# Mutations in a nanobody designed against single-stranded DNA-binding protein

Target, single-stranded DNA-binding protein: MSGLKTIRLELGRTKDNPEGNPRCGYEFTAPLTADGHLDAAGFKANKAACRVVRFWEGEKTEQGALRHLGPDRWVFSYAPGTEDDEPAFKFEKHRFVVGEYVSITEHDGITRPFNVTAIK

Starting nanobody, numbered sequentially and not by an antibody scheme: QVQLQESGGGLVQPGGSLRLSCAASGTTVSDIIMGWYRQAPGKERELVASIFVFGSINYAESVEGRFTISRDNVKNTLYLQMNSLKPEDTAMYYCRDLYTGSWGQGTQVTVSS

Structure prediction before any mutation:
Amino acid sequence: MSGLKTIRLELGRTKDNPEGNPRCGYEFTAPLTADGHLDAAGFKANKAACRVVRFWEGEKTEQGALRHLGPDRWVFSYAPGTEDDEPAFKFEKHRFVVGEYVSITEHDGITRPFNVTAIK
Amino acid sequence: QVQLQESGGGLVQPGGSLRLSCAASGTTVSDIIMGWYRQAPGKERELVASIFVFGSINYAESVEGRFTISRDNVKNTLYLQMNSLKPEDTAMYYCRDLYTGSWGQGTQVTVSS
């Protein structure tokens, strides 16, 4: 069918977490190109499958959906289709290859690095 | 074609337990996102629990600590263990393949004294 993959991201090194934290991160489903980029056409065909869960140590798990808001703007949304879906996590770098890092600007406005630890 | 078949519903007293099962065919439960939903009379279907491919789990606030979602990849079956049941848990329970959007037929859970 499509190139749908499930991707696991774990928090990388930050000043407050100098070794990263595998209990903080995201798991989501999205179509990827052969290069590991998000595939906009595949997303359009598979929107319902493109779900995300945020797991963060000490906080309640949140579930949402991947959104494509423009050519280079991919976010996930806490409450898709509602007034509250504007506060979304934004991917600053969206090439997903195991062992590499992506950046997400989170609700608090802080951009954090995440390691791509698995793709299935 | 994805086919989902729920079982394990029934009548139970408050504080009791039930385990729901969802046997799947036409898909592999460990390769997709699976979920349990419920629909009480006069209400919309609501997500109760979901399990993602790498095992990340989300629960509705109303069931967290009482319900446990799991899967058996050998039997290709999704489970919902429901403990400390309350009358407000009375509903038709559905499993769902969140990949295709396919639903099972539902199994009724009724919690009353």

All structures and binding outcomes described here were computed predictions, with no experimental measurements behind them.

## Design 1: L98F

L98F made no appreciable difference to predicted binding relative to the starting nanobody, which served as the first reference (the best design so far). In the binder's CDR3 loop, Leu98 lay against target Arg51, and the larger phenylalanine did the same. Its ring found no additional partner, which may explain the tie. The mutation was not carried forward.

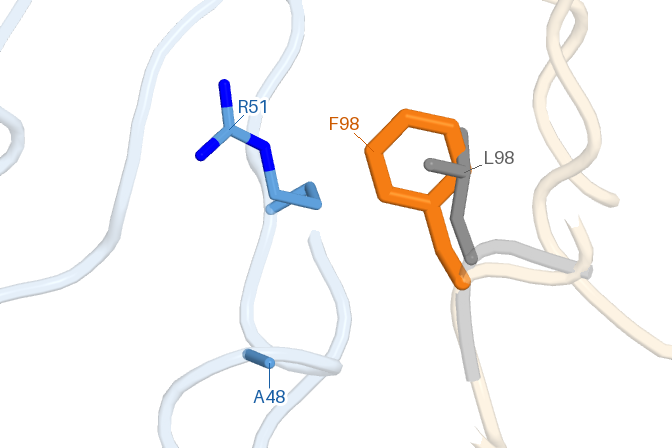
L98F beside target Ala48 and Arg51, with the old side chain in gray, the new one in orange and target residues in blue. Throughout, dashed lines are the polar contacts of just the one model drawn; the text follows the consensus of the predictions, so the two can differ.

## Design 2: I33R

Against the reference, I33R lost heavily on predicted binding. Ile33, in the binder's CDR1, had rested against target Arg51, whereas the variant could not be placed on the target with confidence. A long, positively charged side chain next to another arginine was plausibly unfavorable, although there were no reliable contacts to confirm this. Ile33 was retained.

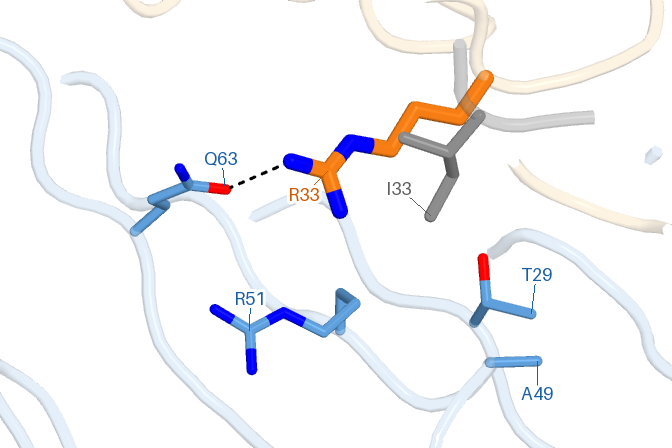
I33R with target Thr29, Ala49, Arg51 and Gln63.

## Design 3: S30D

The S30D variant was predicted to bind about as strongly as the reference. Binder Ser30, in CDR1, only grazed target Lys120, and the aspartate formed a backbone hydrogen bond with that residue. The added negative charge produced no salt bridge, perhaps explaining the lack of benefit, and serine was kept.

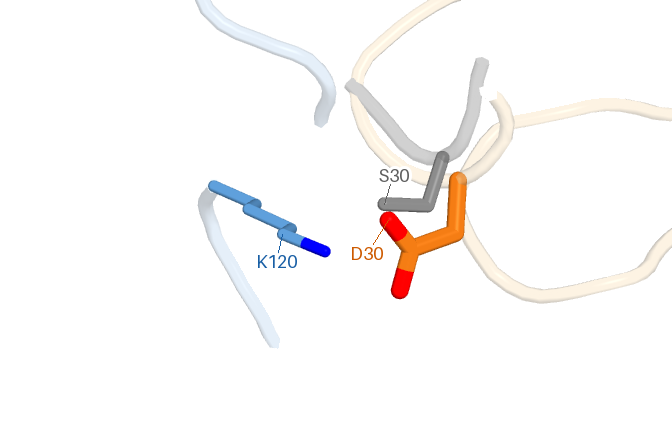
S30D beside target Lys120.

## Design 4: F54H

According to the model, F54H greatly diminished binding. Phe54, in the binder's CDR2, had nestled among target Thr6, Ile7, Arg8, Glu27, Ala118, Ile119 and Lys120, with a backbone hydrogen bond to Glu27. No reliable arrangement emerged for the histidine variant. Even charged residues offer nonpolar surface along their carbon chains, and a smaller, more polar ring probably suited that surface poorly. The reference was unchanged.

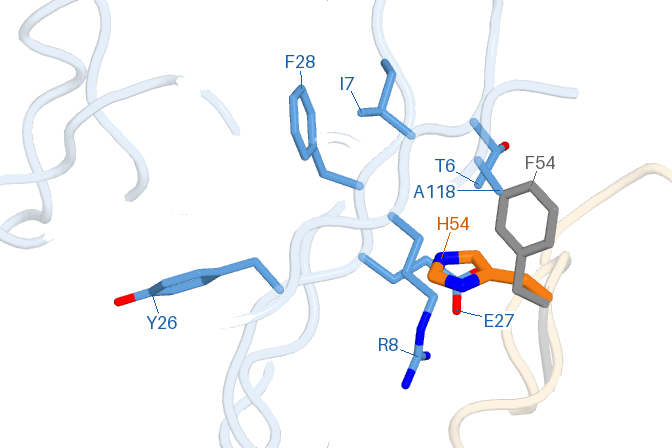
F54H, laid onto the earlier design's pose, among target Thr6, Ile7, Arg8, Tyr26, Glu27, Phe28 and Ala118.

## Design 5: N58W

N58W amounted to an upgrade in predicted binding. Binder Asn58, in CDR2, had contacted target Thr61 and Gln63, and tryptophan kept both while also reaching Glu62. The broad indole ring presumably covered this stretch of the target more fully than the short amide could. This design became the reference.

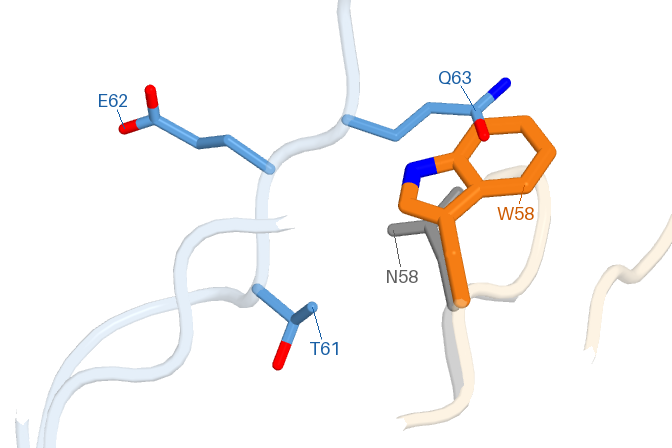
N58W alongside target Thr61, Glu62 and Gln63.

## Design 6: V53A

With V53A in place, the nanobody was expected to bind the target better. Binder Val53, in CDR2, had touched target Thr6 and Lys120 and made a backbone hydrogen bond to Glu27. Alanine preserved the packing, but its backbone bonded to Thr6 instead, and the whole nanobody shifted. Binder Ile33 now met target Leu4 and Thr29, and framework Leu47 met target Ala49.

The shift cost the hydrogen bond from binder Ser50 to target Gln63, along with the contacts of Phe54 with target Ile7 and of Trp58 with target Glu62. Removing valine's branches may have let the loop settle into a position that more than repaid these losses. The new reference carried N58W and V53A.

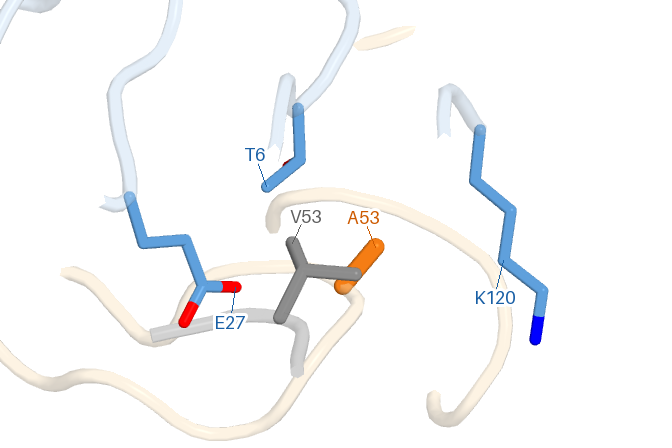
V53A with target Thr6, Glu27 and Lys120.

## Design 7: F52L

F52L made predicted binding much weaker. In the binder's CDR2, Phe52 had spanned target Thr6, Glu27, Phe28, Thr29, Arg51 and Val53, of which leucine reached only Thr6, Glu27 and Phe28. The backbone hydrogen bonds from binder Ala53 to target Thr6 and from binder Leu98 to target Leu4 also disappeared. Hydrophobic character alone seemed insufficient without the reach of the flat ring, and Phe52 stayed.

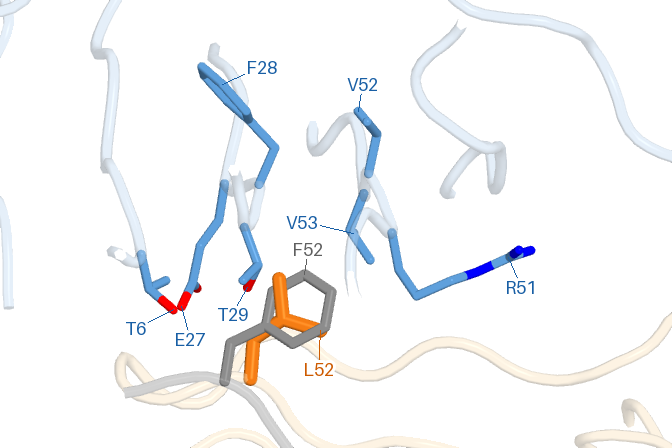
F52L with target Thr6, Glu27, Phe28, Thr29, Arg51, Val52 and Val53.

## Design 8: L98F

Against the current reference, L98F lost by a wide margin in predicted binding. Binder Leu98 now lay against target Leu4 and Ala49, with a main-chain hydrogen bond to Leu4. Phenylalanine kept those neighbors but lost the bond, and binder Phe54 lost its backbone bond to target Glu27.

The same mutation had been neutral in design 1, when this position faced target Arg51. Its new surroundings apparently left less room for a ring, a reminder that tolerance seen in one binding geometry may not transfer to another. Leucine was retained.

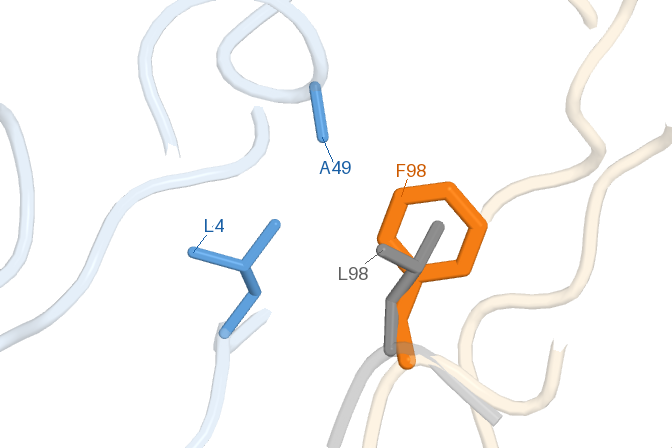
L98F beside target Leu4 and Ala49.

## Design 9: I33L, F54L and Y99F

The variant combining I33L, F54L and Y99F was predicted to bind less strongly. The nanobody shifted, and its Leu33 met target Arg51 in place of Leu4 and Thr29. Binder Leu54 preserved most of the phenylalanine's contacts, exchanging target Ile119 for Ile7. In CDR3, Phe99 touched target Leu4 and Thr29, whereas Tyr99 had touched Lys5.

The bond from binder Ala53 to target Thr6 and the contact of Leu47 with target Ala49 were lost, suggesting a partial reversal of the rearrangement in design 6. No single mutation could be blamed, and none was kept.

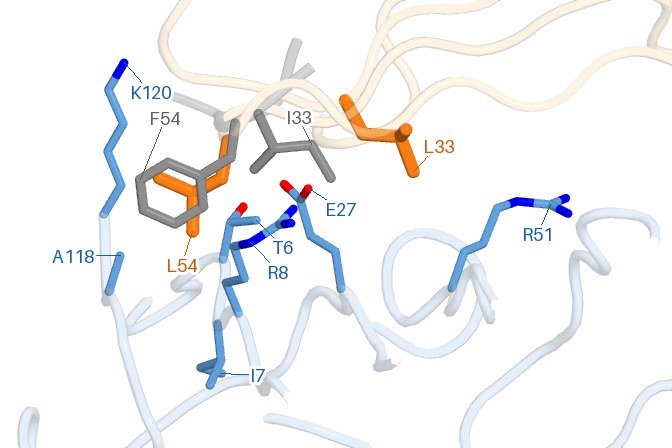
F54L and I33L with target Thr6, Ile7, Arg8, Glu27, Arg51, Ala118 and Lys120.

## Design 10: S56N, R96K and Y99K

The model indicated that S56N, R96K and Y99K together sharply diminished binding. Binder Ser56, in CDR2, had hydrogen-bonded to target Glu27 through both backbone and side chain. Asparagine kept a side-chain bond and lay against target Val53 and Phe55, but lost the backbone bond. In CDR3, Arg96 had only brushed target Asn46 and Lys96 had no stable partner, while position 99 moved from target Lys5 to Leu4.

The nanobody also shifted, losing the salt bridge from its Asp31 to target Lys120 and the packing of Ile33 against target Leu4 and Thr29. New backbone bonds elsewhere apparently did not compensate. The individual effects could not be separated, and the reference stood.

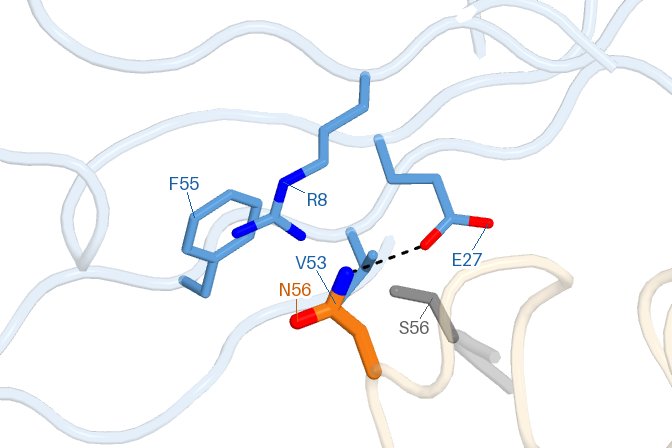
S56N with target Arg8, Glu27, Val53 and Phe55.

## Design 11: D31G, F54S and Y99K

D31G, F54S and Y99K represented a severe downgrade in predicted binding. The variant had no dependable placement on the target, so new contacts could not be assigned. The mutations removed the charge that paired with target Lys120, the ring that lay among target Thr6, Arg8 and their neighbors, and the tyrosine beside target Lys5. Losing binder Phe54 was a plausible contributor given design 4, but it was not isolated here. All three mutations were discarded.

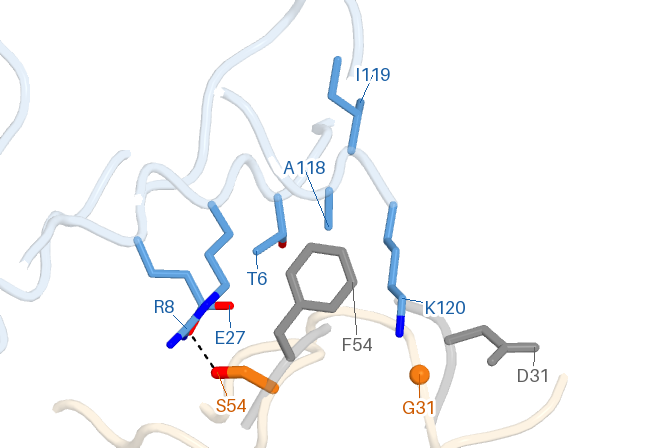
F54S and D31G with target Thr6, Arg8, Glu27, Ala118, Ile119 and Lys120.

## Design 12: S30K

With S30K in place, the nanobody was expected to bind about equally well. Binder Ser30 had been at the fringe of target Lys120, and lysine made no lasting contact. Elsewhere, binder Asp31 gained packing against Lys120 and Phe54 lost its backbone bond to target Glu27. Position 30 had now tolerated either charge, suggesting a peripheral role. Serine remained.

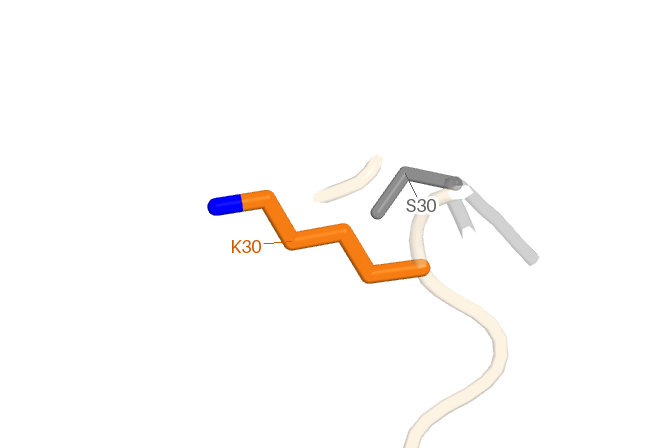
S30K, with no target residue near enough to be drawn.

## Design 13: T100S

T100S left predicted binding essentially unchanged. Binder Thr100, in CDR3, had only a glancing contact with target Met1, and serine had no persistent partner. The lost methyl group probably contributed little to the interface, and the mutation was not adopted.

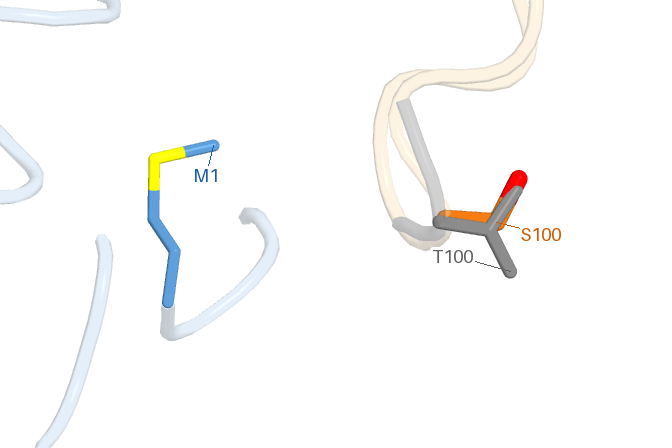
T100S near target Met1.

## Design 14: I33F

Compared with the reference, I33F fell far behind in predicted binding. Binder Ile33 had fitted against target Leu4 and Thr29, whereas phenylalanine lay against Arg51 in a shifted complex. Binder Leu47 parted from target Ala49, Phe52 parted from target Thr29, and Ala53 lost its bond to target Thor6's backbone-bonding site. These losses echoed design 9 and suggested that the ring was too bulky for the reference geometry. Isoleucine was kept.

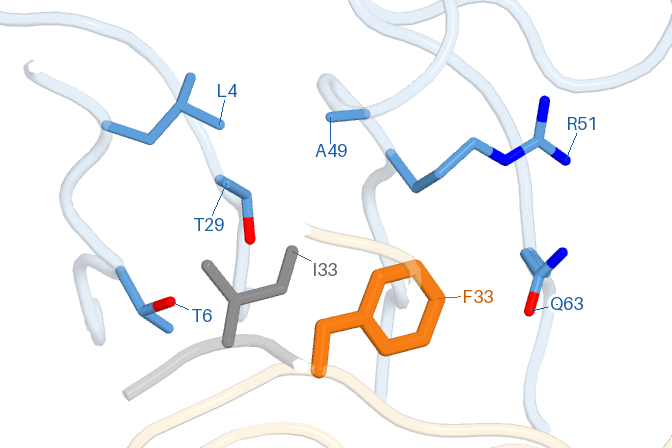
I33F with target Leu4, Thr6, Thr29, Ala49, Arg51 and Gln63.

## Design 15: D31Y

The D31Y variant was computed to bind less strongly. Binder Asp31, in CDR1, had formed a salt bridge with target Lys120, which tyrosine only skimmed. Because this mutation was made alone, it gave the clearest indication that the charge pair was useful. Asp31 was retained.

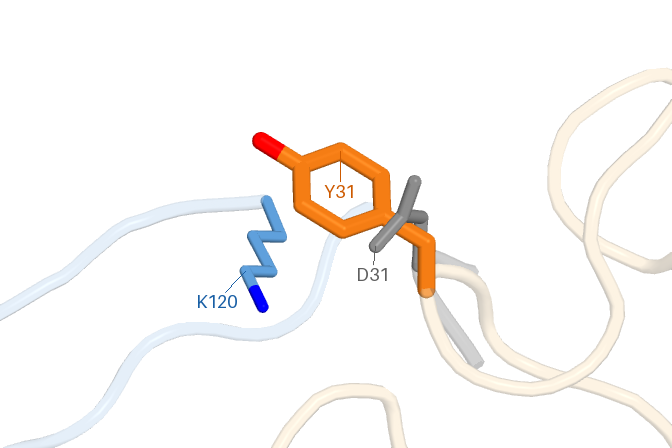
D31Y beside target Lys120.

## Design 16: I33V, S56G and I57K

In the model, I33V, S56G and I57K together enhanced binding. Binder Val33 held the contacts with target Leu4 and Thr29 using a smaller side chain that, like isoleucine, branches at the beta carbon. Gly56 gave up serine's packing and side-chain hydrogen bond but kept the backbone bond to target Glu27, and neighboring Gly55 gained one to the same residue. Lys57, also in CDR2, remained as marginal to target Val53 and Gln63 as isoleucine had been. Binder Tyr99 gained a contact with target Gly3.

Glycine's flexibility may have helped the loop fit around target Glu27, although no variant separated the three mutations. All were carried into the new reference.

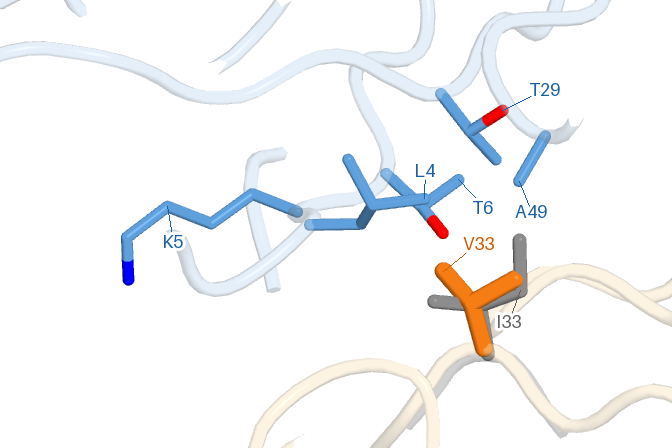
I33V with target Leu4, Lys5, Thr6, Thr29 and Ala49.

## Design 17: G55Y, W58A and L98Y

G55Y, W58A and L98Y amounted to a downgrade in predicted binding. Binder Tyr55 kept the backbone bond to target Glu27 and added contact with Arg8. Ala58 still touched target Arg51 but no longer reached Gln63, while Tyr98 preserved leucine's interactions with target Leu4 and Ala49. Among other changes, binder Ala53 lost its packing against target Thr6, and Phe54 its bond to target Glu27. Removal of the tryptophan was a plausible cause in light of design 5, but either tyrosine could also have contributed. The set was rejected.

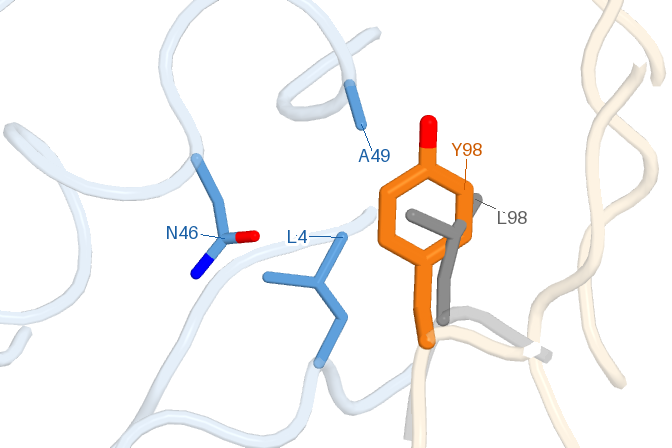
L98Y with target Leu4, Asn46 and Ala49.

## Design 18: Y59L

With Y59L in place, modelled binding was about the same. Binder Tyr59, in CDR2, hydrogen-bonded to target Gln63 through its backbone, and leucine did likewise. An interaction made by the main chain presumably depended little on the side chain, and the reference was kept.

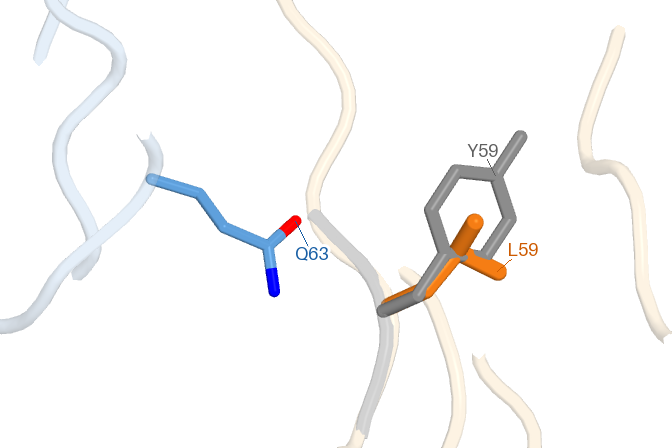
Y59L beside target Gln63.

## The combination of I33V, V53A, S56G, I57K and N58W

Design 16 was the best overall. It was predicted to bind far better than the starting nanobody, and its interface was modelled with confidence.

Final sequence: QVQLQESGGGLVQPGGSLRLSCAASGTTVSDIVMGWYRQAPGKERELVASIFAFGGKWYAESVEGRFTISRDNVKNTLYLQMNSLKPEDTAMYYCRDLYTGSWGQGTQVTVSS

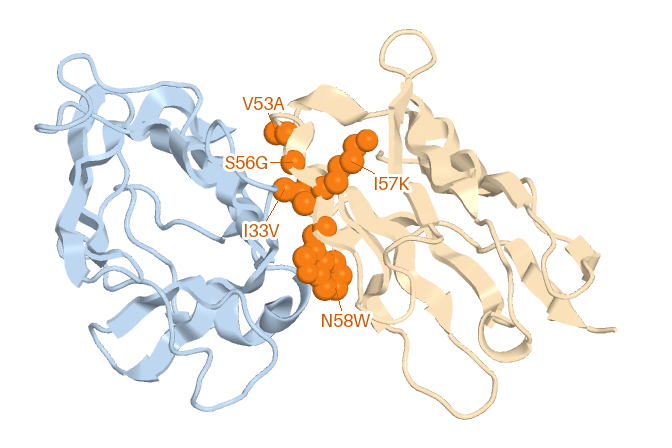
The whole final complex, with the target in pale blue, the binder in pale orange and side chains that differ from the start as orange spheres.

## What the predictions favored for this target

The predictions favored an interface centered on the binder's CDR2. Phenylalanine was preferred at position 52, across target Glu27, Thr29 and Arg51, and at position 54, among target Thr6, Arg8 and Ala118 to Lys120. Between them, a small alanine did better than valine, while a broad tryptophan suited position 58 near target Gln63. Glycines at 55 and 56 offered backbone bonds to target Glu27, although the evidence for them came only from combined mutations.

Around this core, the favored binder had an acidic residue at 31 for target Lys120, a compact beta-branched residue at 33 for target Leu4 and Thr29, and leucine at 98 against target Leu4 and Ala49. Binder positions 30, 59 and 100 tolerated the substitutions tried but gained nothing from them. The predictions argued against leucine at 52, a smaller or more polar residue at 54, arginine or phenylalanine at 33, loss of the charge at 31 and, once position 98 lay against target Leu4, phenylalanine there.